Client: My target is a YCII-related domain-containing protein from Microbacteriaceae: MLRATIRLVETVELEASGASLEEVHAQLEANRPEGFDLVKAPVKMGKTGGVITAAGTYQRRDQTQVVEAATMPELNAKVPDGWQMLHVQTIP

My starting design is an 86-residue minibinder: GREEIVKLLRELAKGKDSKELEKKIKERAAELQTPEEAEEFVKVVVKARKNKKKFSAMIKFLSAAKSDSEFILVIDFFISYYKKNQ

Predicted complex (target, then binder):
Amino acid sequence: MLRATIRLVETVELEASGASLEEVHAQLEANRPEGFDLVKAPVKMGKTGGVITAAGTYQRRDQTQVVEAATMPELNAKVPDGWQMLHVQTIP
Amino acid sequence: GREEIVKLLRELAKGKDSKELEKKIKERAAELQTPEEAEEFVKVVVKARKNKKKFSAMIKFLSAAKSDSEFILVIDFFISYYKKNQ
């Protein structure tokens, strides 16, 4: 018997800017959608200096389910469109 | 988590076998971010270790992060930094 945790794939992208990484982080956190976690934030420095811009990418993290099946093909068939398999374990 | 990444970076700073540690760092970072971001981070780690002072400072900034989001932002800052200083 195989057991997998699956997670809904949903992505939001929002920019943040500030004079420091602390200000940028505060904006990234203030703008974070409920149920999402920041997964990357590529940083750019402005040419005039003093402005840091980060392109925040957030992914939903509060929508998970467990699916079980006897074989890997059967397990994969239980993963709905828009969901991803995180890990698989063998259970008795 | 981010604490395991910091632990692995500290082990790397002590001069342990870098190939195995780099692989573990990549795996832990990919769990936190994405495989592509983990690849970029490992490139930064390899470049940063060439200067012990800079590598120690990077580890200090990363260890001071109070959340995964702050840790990720610090990683992405260093990725940007090392790209400009090629």

How does it sit on the target?

Consultant: Mostly through its fifth helix. There, the binder's L73 rests against the target's helical L21, V24, H25 and L28, while I72 lies along the target's strand residues L38, V39 and K40. The binder's F77 covers target L21, V43 and M45. Around these hydrophobic contacts, binder S69 and E70 hydrogen-bond to target H25, and binder D76 and S80 to the target backbone at A41 and V43, respectively. Off to the side, binder Q33 and E37 meet target V39 and K40.

All structures and binding changes here are computed predictions, not laboratory measurements. Each mutant carries a swap in the binder and is compared with the template, meaning the best design so far.

Client: If we make T34V, do we lose predicted affinity?

Consultant: No, we are predicted to gain it. The threonine in this binder loop has no stable partner, whereas valine rests against target V39, plausibly a better match for that nonpolar side chain. Binder E36 also gains a salt bridge to target K40. This mutant becomes the template.

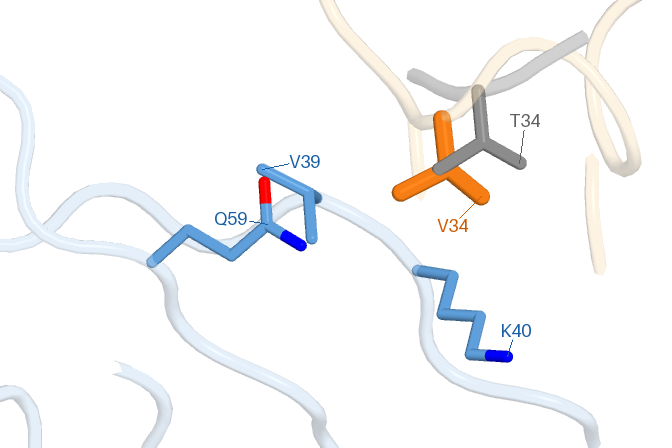
T34V, with the old side chain in gray, the new one in orange, and target V39, K40 and Q59 in blue. Throughout, dashed lines are the polar contacts of just the one model drawn; the text follows the consensus of the predictions, so the two can differ.

Client: Would F77G be a step backward?

Consultant: Yes, predicted binding worsens sharply. In the template, the ring lies against target L21 and V43. Glycine has no side chain to cover them and tends to destabilize helices, and either effect may explain why the mutant cannot be placed reliably.

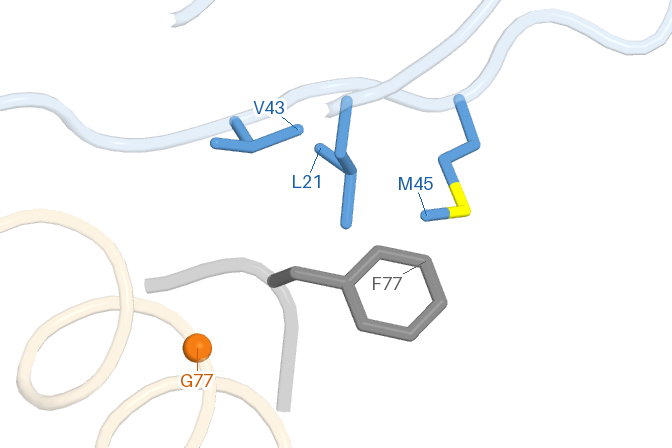
F77G beside target L21, V43 and M45.

Client: How would you describe the impact of Q33S on binding?

Consultant: Positive, by prediction. Glutamine, at the end of the binder's second helix, only grazes target V39 in the template. Serine settles against it, and the binder backbone at both 31 and 33 hydrogen-bonds to target R61. Binder S69 also gains a bond to target E29. The shorter side chain may allow a closer approach. Q33S joins T34V in the template.

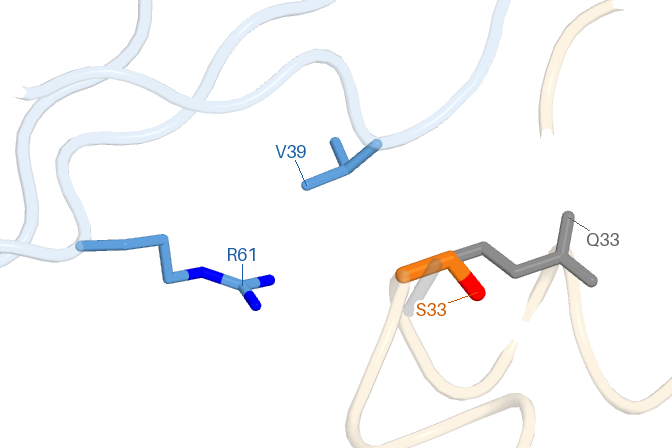
Q33S with target V39 and R61.

Client: Does F77Q make this a better or a worse binder?

Consultant: A far worse one, as modelled. Glutamine still touches target L21, as the ring does, but binder L73 loses target L21 and V24, and binder S69 loses its bond to target H25. New hydrogen bonds from the second helix to target R7 and V39 do not compensate. Together with glycine, this suggests that 77 needs hydrophobic bulk.

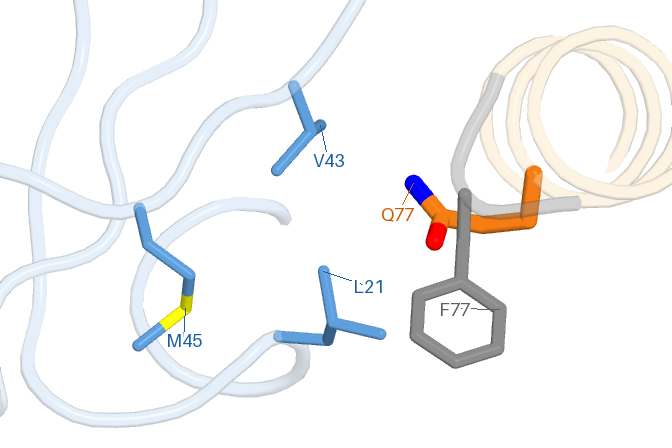
F77Q near target L21, V43 and M45.

Client: Is the E36D mutant a stronger binder than the template?

Consultant: No, it is predicted to be about equivalent. Either acid in this third-helix position forms a salt bridge with target K40, whose flexible side chain can presumably accommodate the shorter reach. The template keeps E36.

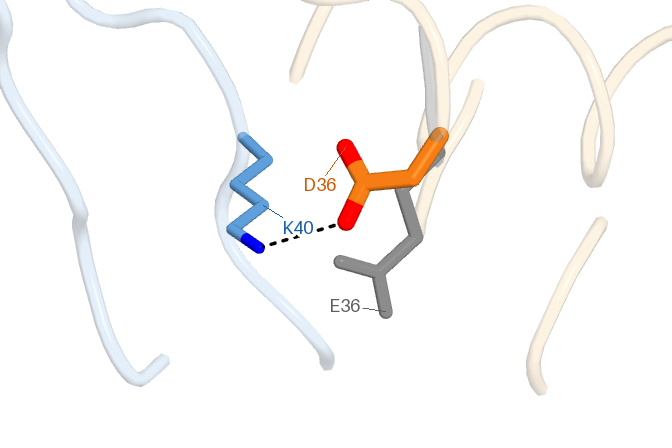
E36D and target K40.

Client: Do we give up affinity with L73V?

Consultant: Yes, computed affinity falls. Leucine spans L21, V24, H25 and L28 on the target helix, while valine reaches only H25. Binder S80 also stops packing against target V43, though binder S33 and V34 add contacts with the target strand. Valine is hydrophobic too, but seems too short here.

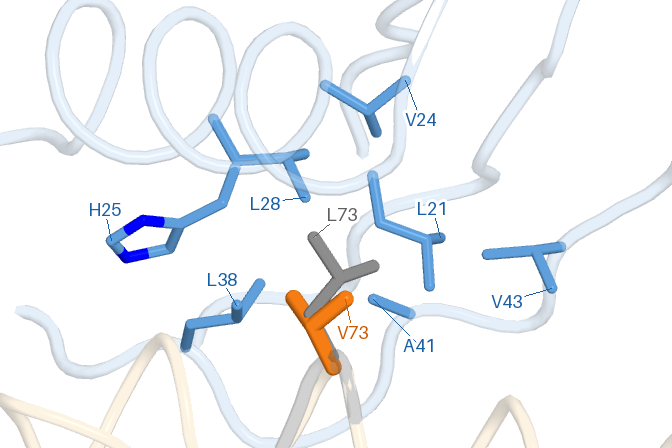
L73V among target residues including L21, V24, H25 and L28.

Client: Would L73G set the binder back?

Consultant: Yes, a long way, according to the prediction. Glycine removes the side chain that meets the target helix, and no dependable bound arrangement emerges. The trend from leucine through valine to glycine suggests that filling this space matters.

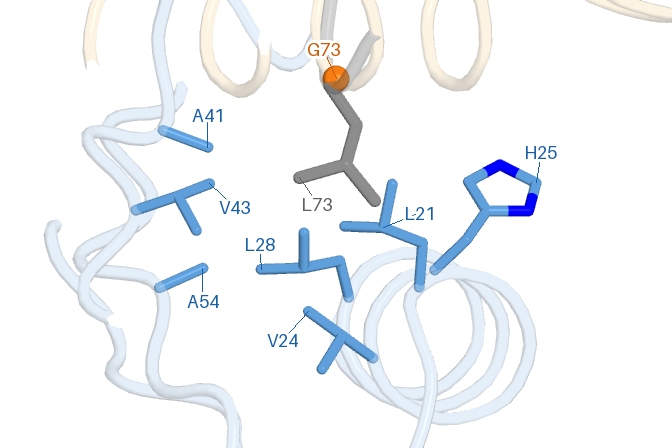
L73G laid onto the template's pose, with target residues including L21, V24, H25 and L28.

Client: What impact does I72Q have on binding?

Consultant: A strongly negative one is predicted. Isoleucine lies along target L38, V39 and K40, whereas the glutamine mutant's position on the target is uncertain. A likely reason is that a polar amide is costly to bury against a largely hydrocarbon surface.

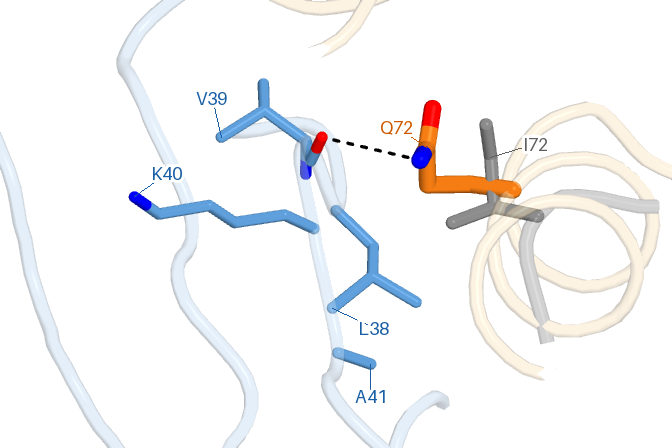
I72Q alongside target L38, V39, K40 and A41.

Client: Is the binder better or worse with D76R?

Consultant: Much worse, in the prediction. Aspartate tucks against the target loop at A41 and P42 and hydrogen-bonds to the A41 backbone. With arginine there is no trustworthy placement to inspect, so its length, its reversed charge or both could be responsible.

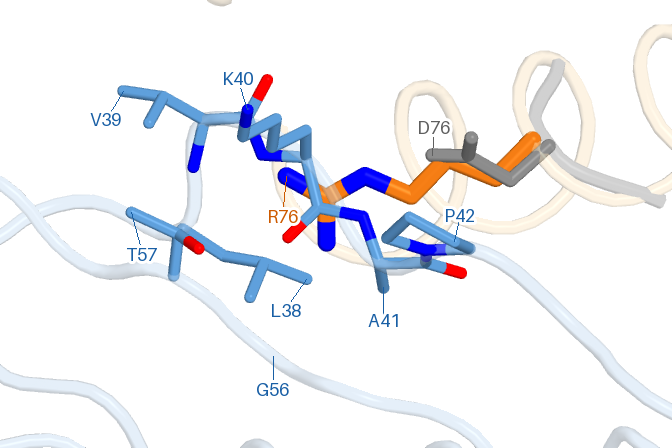
D76R laid onto the template's pose, with target residues including K40, A41 and P42.

Client: Does the V34A mutant bind more strongly than the template?

Consultant: No, modelled binding is about equal. Alanine trades valine's packing against target V39 for a backbone-to-backbone hydrogen bond with it and a contact with target K40. Meanwhile, binder S33 stops packing against V39, and both bonds to target R61 disappear. Gains and losses seem to cancel, and V34 stays.

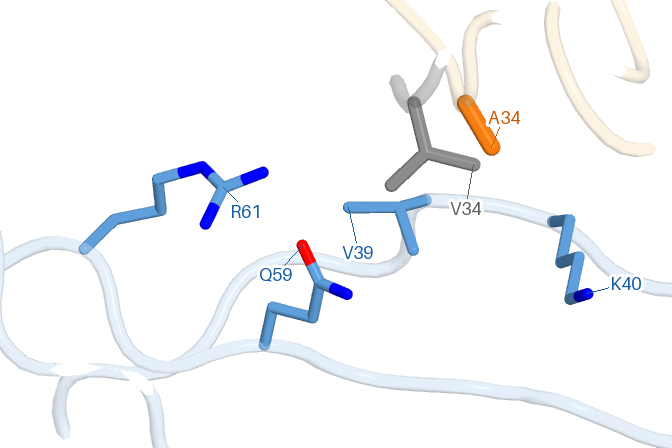
V34A with target V39, K40, Q59 and R61.

Client: If we make D76Y, does affinity drop?

Consultant: Yes, it is expected to. Tyrosine touches more of the target than aspartate does, from K40 through V43, but lacks the hydrogen bond to A41. The binder also loses its bonds to target R61 and the packing of its S33 against target V39. The bulky ring may shift how the binder sits.

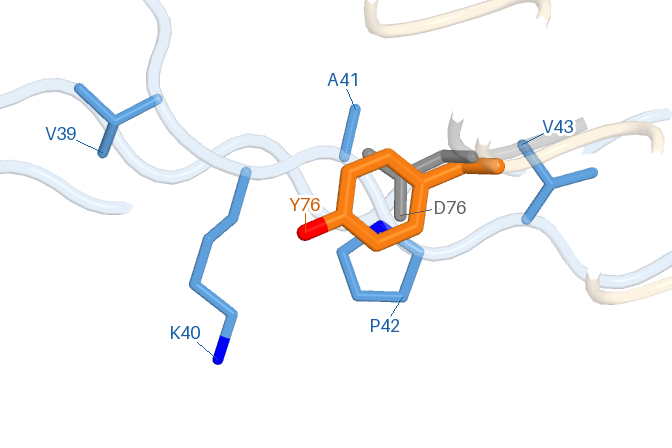
D76Y beside target V39 through V43.

Client: Would S80Q be a step backward?

Consultant: No, the prediction is more like standing still. Glutamine keeps serine's contact with target V43 but loses the hydrogen bond to its backbone. Binder S33 gains one to the backbone of target V39, which may offset that. The template keeps S80.

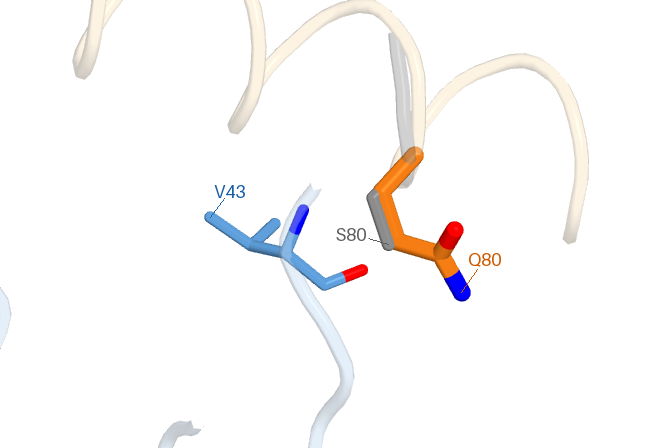
S80Q next to target V43.

Client: How would you describe the effect of D76S?

Consultant: Positive for predicted binding. Serine gives up aspartate's contact with target P42, but still touches A41 and bonds to its backbone. Binder F77 picks up target V43, and binder S33 exchanges packing against target V39 for a bond to its backbone. A small, neutral side chain may make the A41 bond without the cost of partly burying a charge. D76S joins Q33S/T34V in the template.

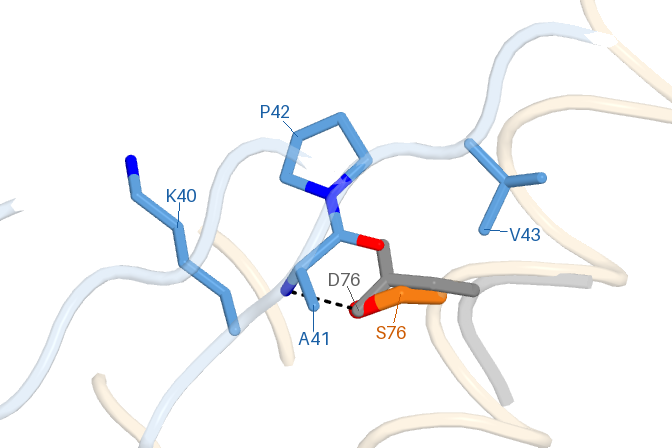
D76S with target K40, A41, P42 and V43.

Client: Does E37P turn this into a better or a worse binder?

Consultant: A worse one, as computed. Glutamate and proline both rest against target K40, so the contacts do not explain it. Proline may constrain the backbone of the binder's third helix, or the negative charge near the lysine may be missed.

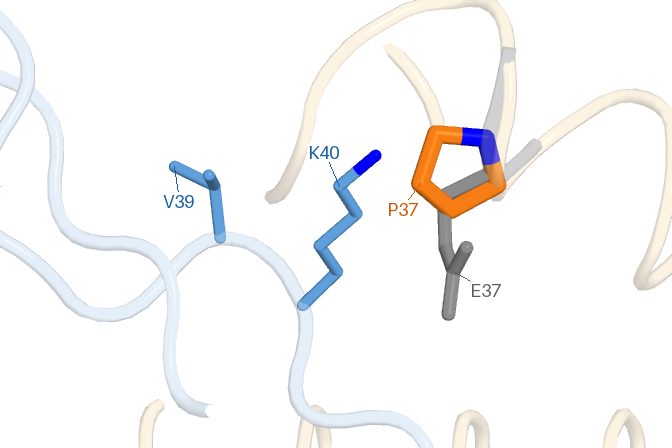
E37P near target V39 and K40.

Client: Is the S80I mutant stronger than the template?

Consultant: No, it is predicted to be weaker. Isoleucine touches target P42, giving up both serine's packing and its hydrogen bond at V43. Since glutamine is tolerated without that bond, the trouble may be the lost V43 contact or isoleucine's branched, nonpolar shape.

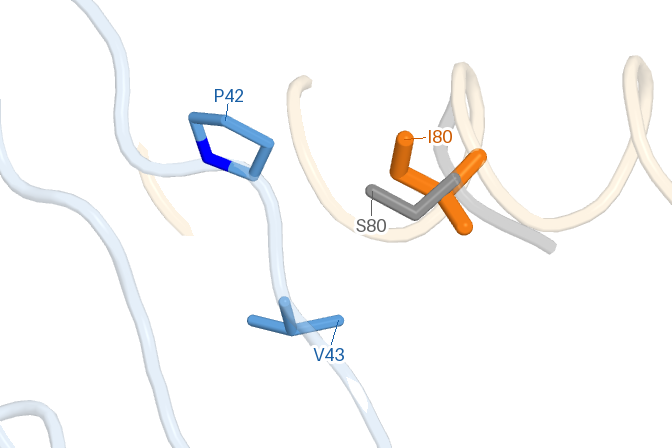
S80I beside target P42 and V43.

Client: Does I72V cost us affinity?

Consultant: No, predicted affinity is roughly kept. Valine holds target L38 and V39, though it loses K40. Binder S69 also shifts from target E29 and L38 to rest against H25. Valine's similar branched shape apparently preserves the important packing, but with no clear gain, I72 stays.

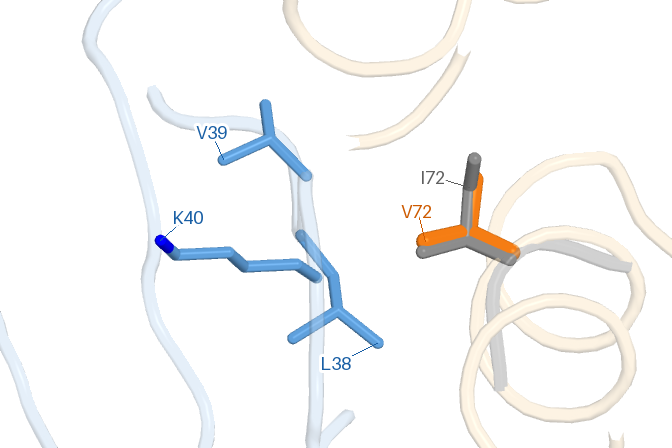
I72V with target L38, V39 and K40.

Client: Would I72W be a setback?

Consultant: Yes, modelled binding worsens greatly. Where isoleucine fits along target L38 to K40, tryptophan leaves the binder without a convincing placement. The large ring probably cannot fit between the binder helix and the target strand.

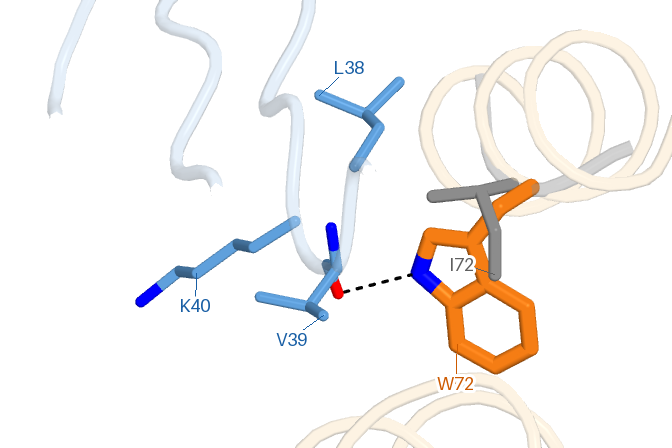
I72W beside target L38, V39 and K40.

Client: What is the impact of S76E on binding?

Consultant: Negative, going by the prediction. Glutamate keeps the bond to the backbone of target A41 and adds contacts with P42 and V43. However, binder I72 loses target K40, binder F77 loses target V43, and binder E31 loses its bond to target R61. A longer side chain here seems to gain contacts at its neighbors' expense.

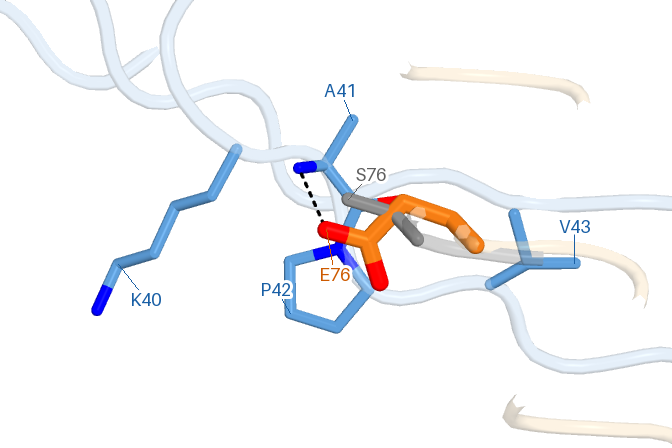
S76E among target K40, A41, P42 and V43.

Client: Does I72M give a better or a worse binder?

Consultant: A worse one is predicted. Of isoleucine's target partners L38, V39 and K40, methionine keeps only L38, and added packing of binder S33 against V39 does not make up for it. A flexible, unbranched chain seems to match this strand less well than isoleucine or valine.

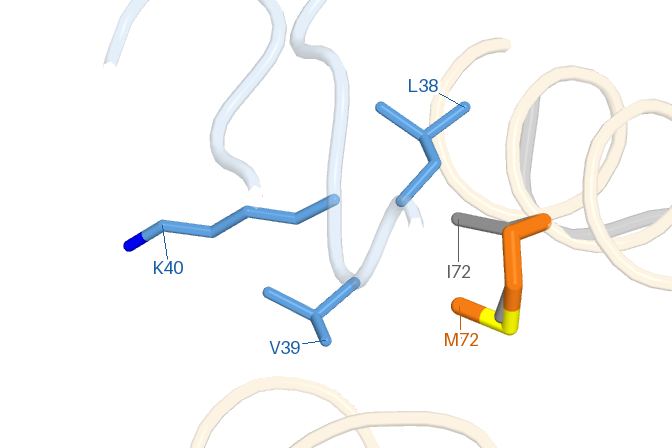
I72M near target L38, V39 and K40.

Client: Which design comes out best overall?

Consultant: The Q33S/T34V/D76S mutant, which has a confidently modelled interface and is predicted to bind far better than the starting design. Its sequence is: GREEIVKLLRELAKGKDSKELEKKIKERAAELSVPEEAEEFVKVVVKARKNKKKFSAMIKFLSAAKSDSEFILVISFFISYYKKNQ

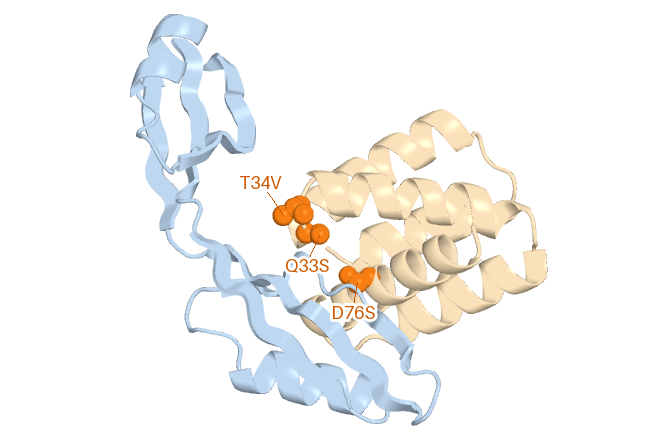
The whole final complex, with the target in pale blue, the binder in pale orange, and the Q33S/T34V/D76S side chains as orange spheres.

Client: So what does this target want from a binder?

Consultant: The predictions favor a well-fitted hydrophobic core on the binder's fifth helix. That means a compact, branched isoleucine or valine at 72 against target L38 and V39, leucine at 73 to span the target helix, and phenylalanine at 77 over target L21 and V43.

Beside that core, they favor a small hydrogen-bonding residue at 76, with serine the best of those tried against the backbone of target A41. At 80, serine or glutamine keeps contact with target V43. In the second patch, facing target V39, K40 and R61, they favor serine at 33 and a small nonpolar valine or alanine at 34, with either acid at 36 and glutamate retained at 37.

They disfavor glycine at 73 or 77, shortening 73 to valine, glutamine at 72 or 77, and methionine or tryptophan at 72. Long or bulky side chains at 76, isoleucine at 80 and proline at 37 also fare poorly. A swap that touches more of the target can still lower predicted binding, so judge it by what happens across the whole interface.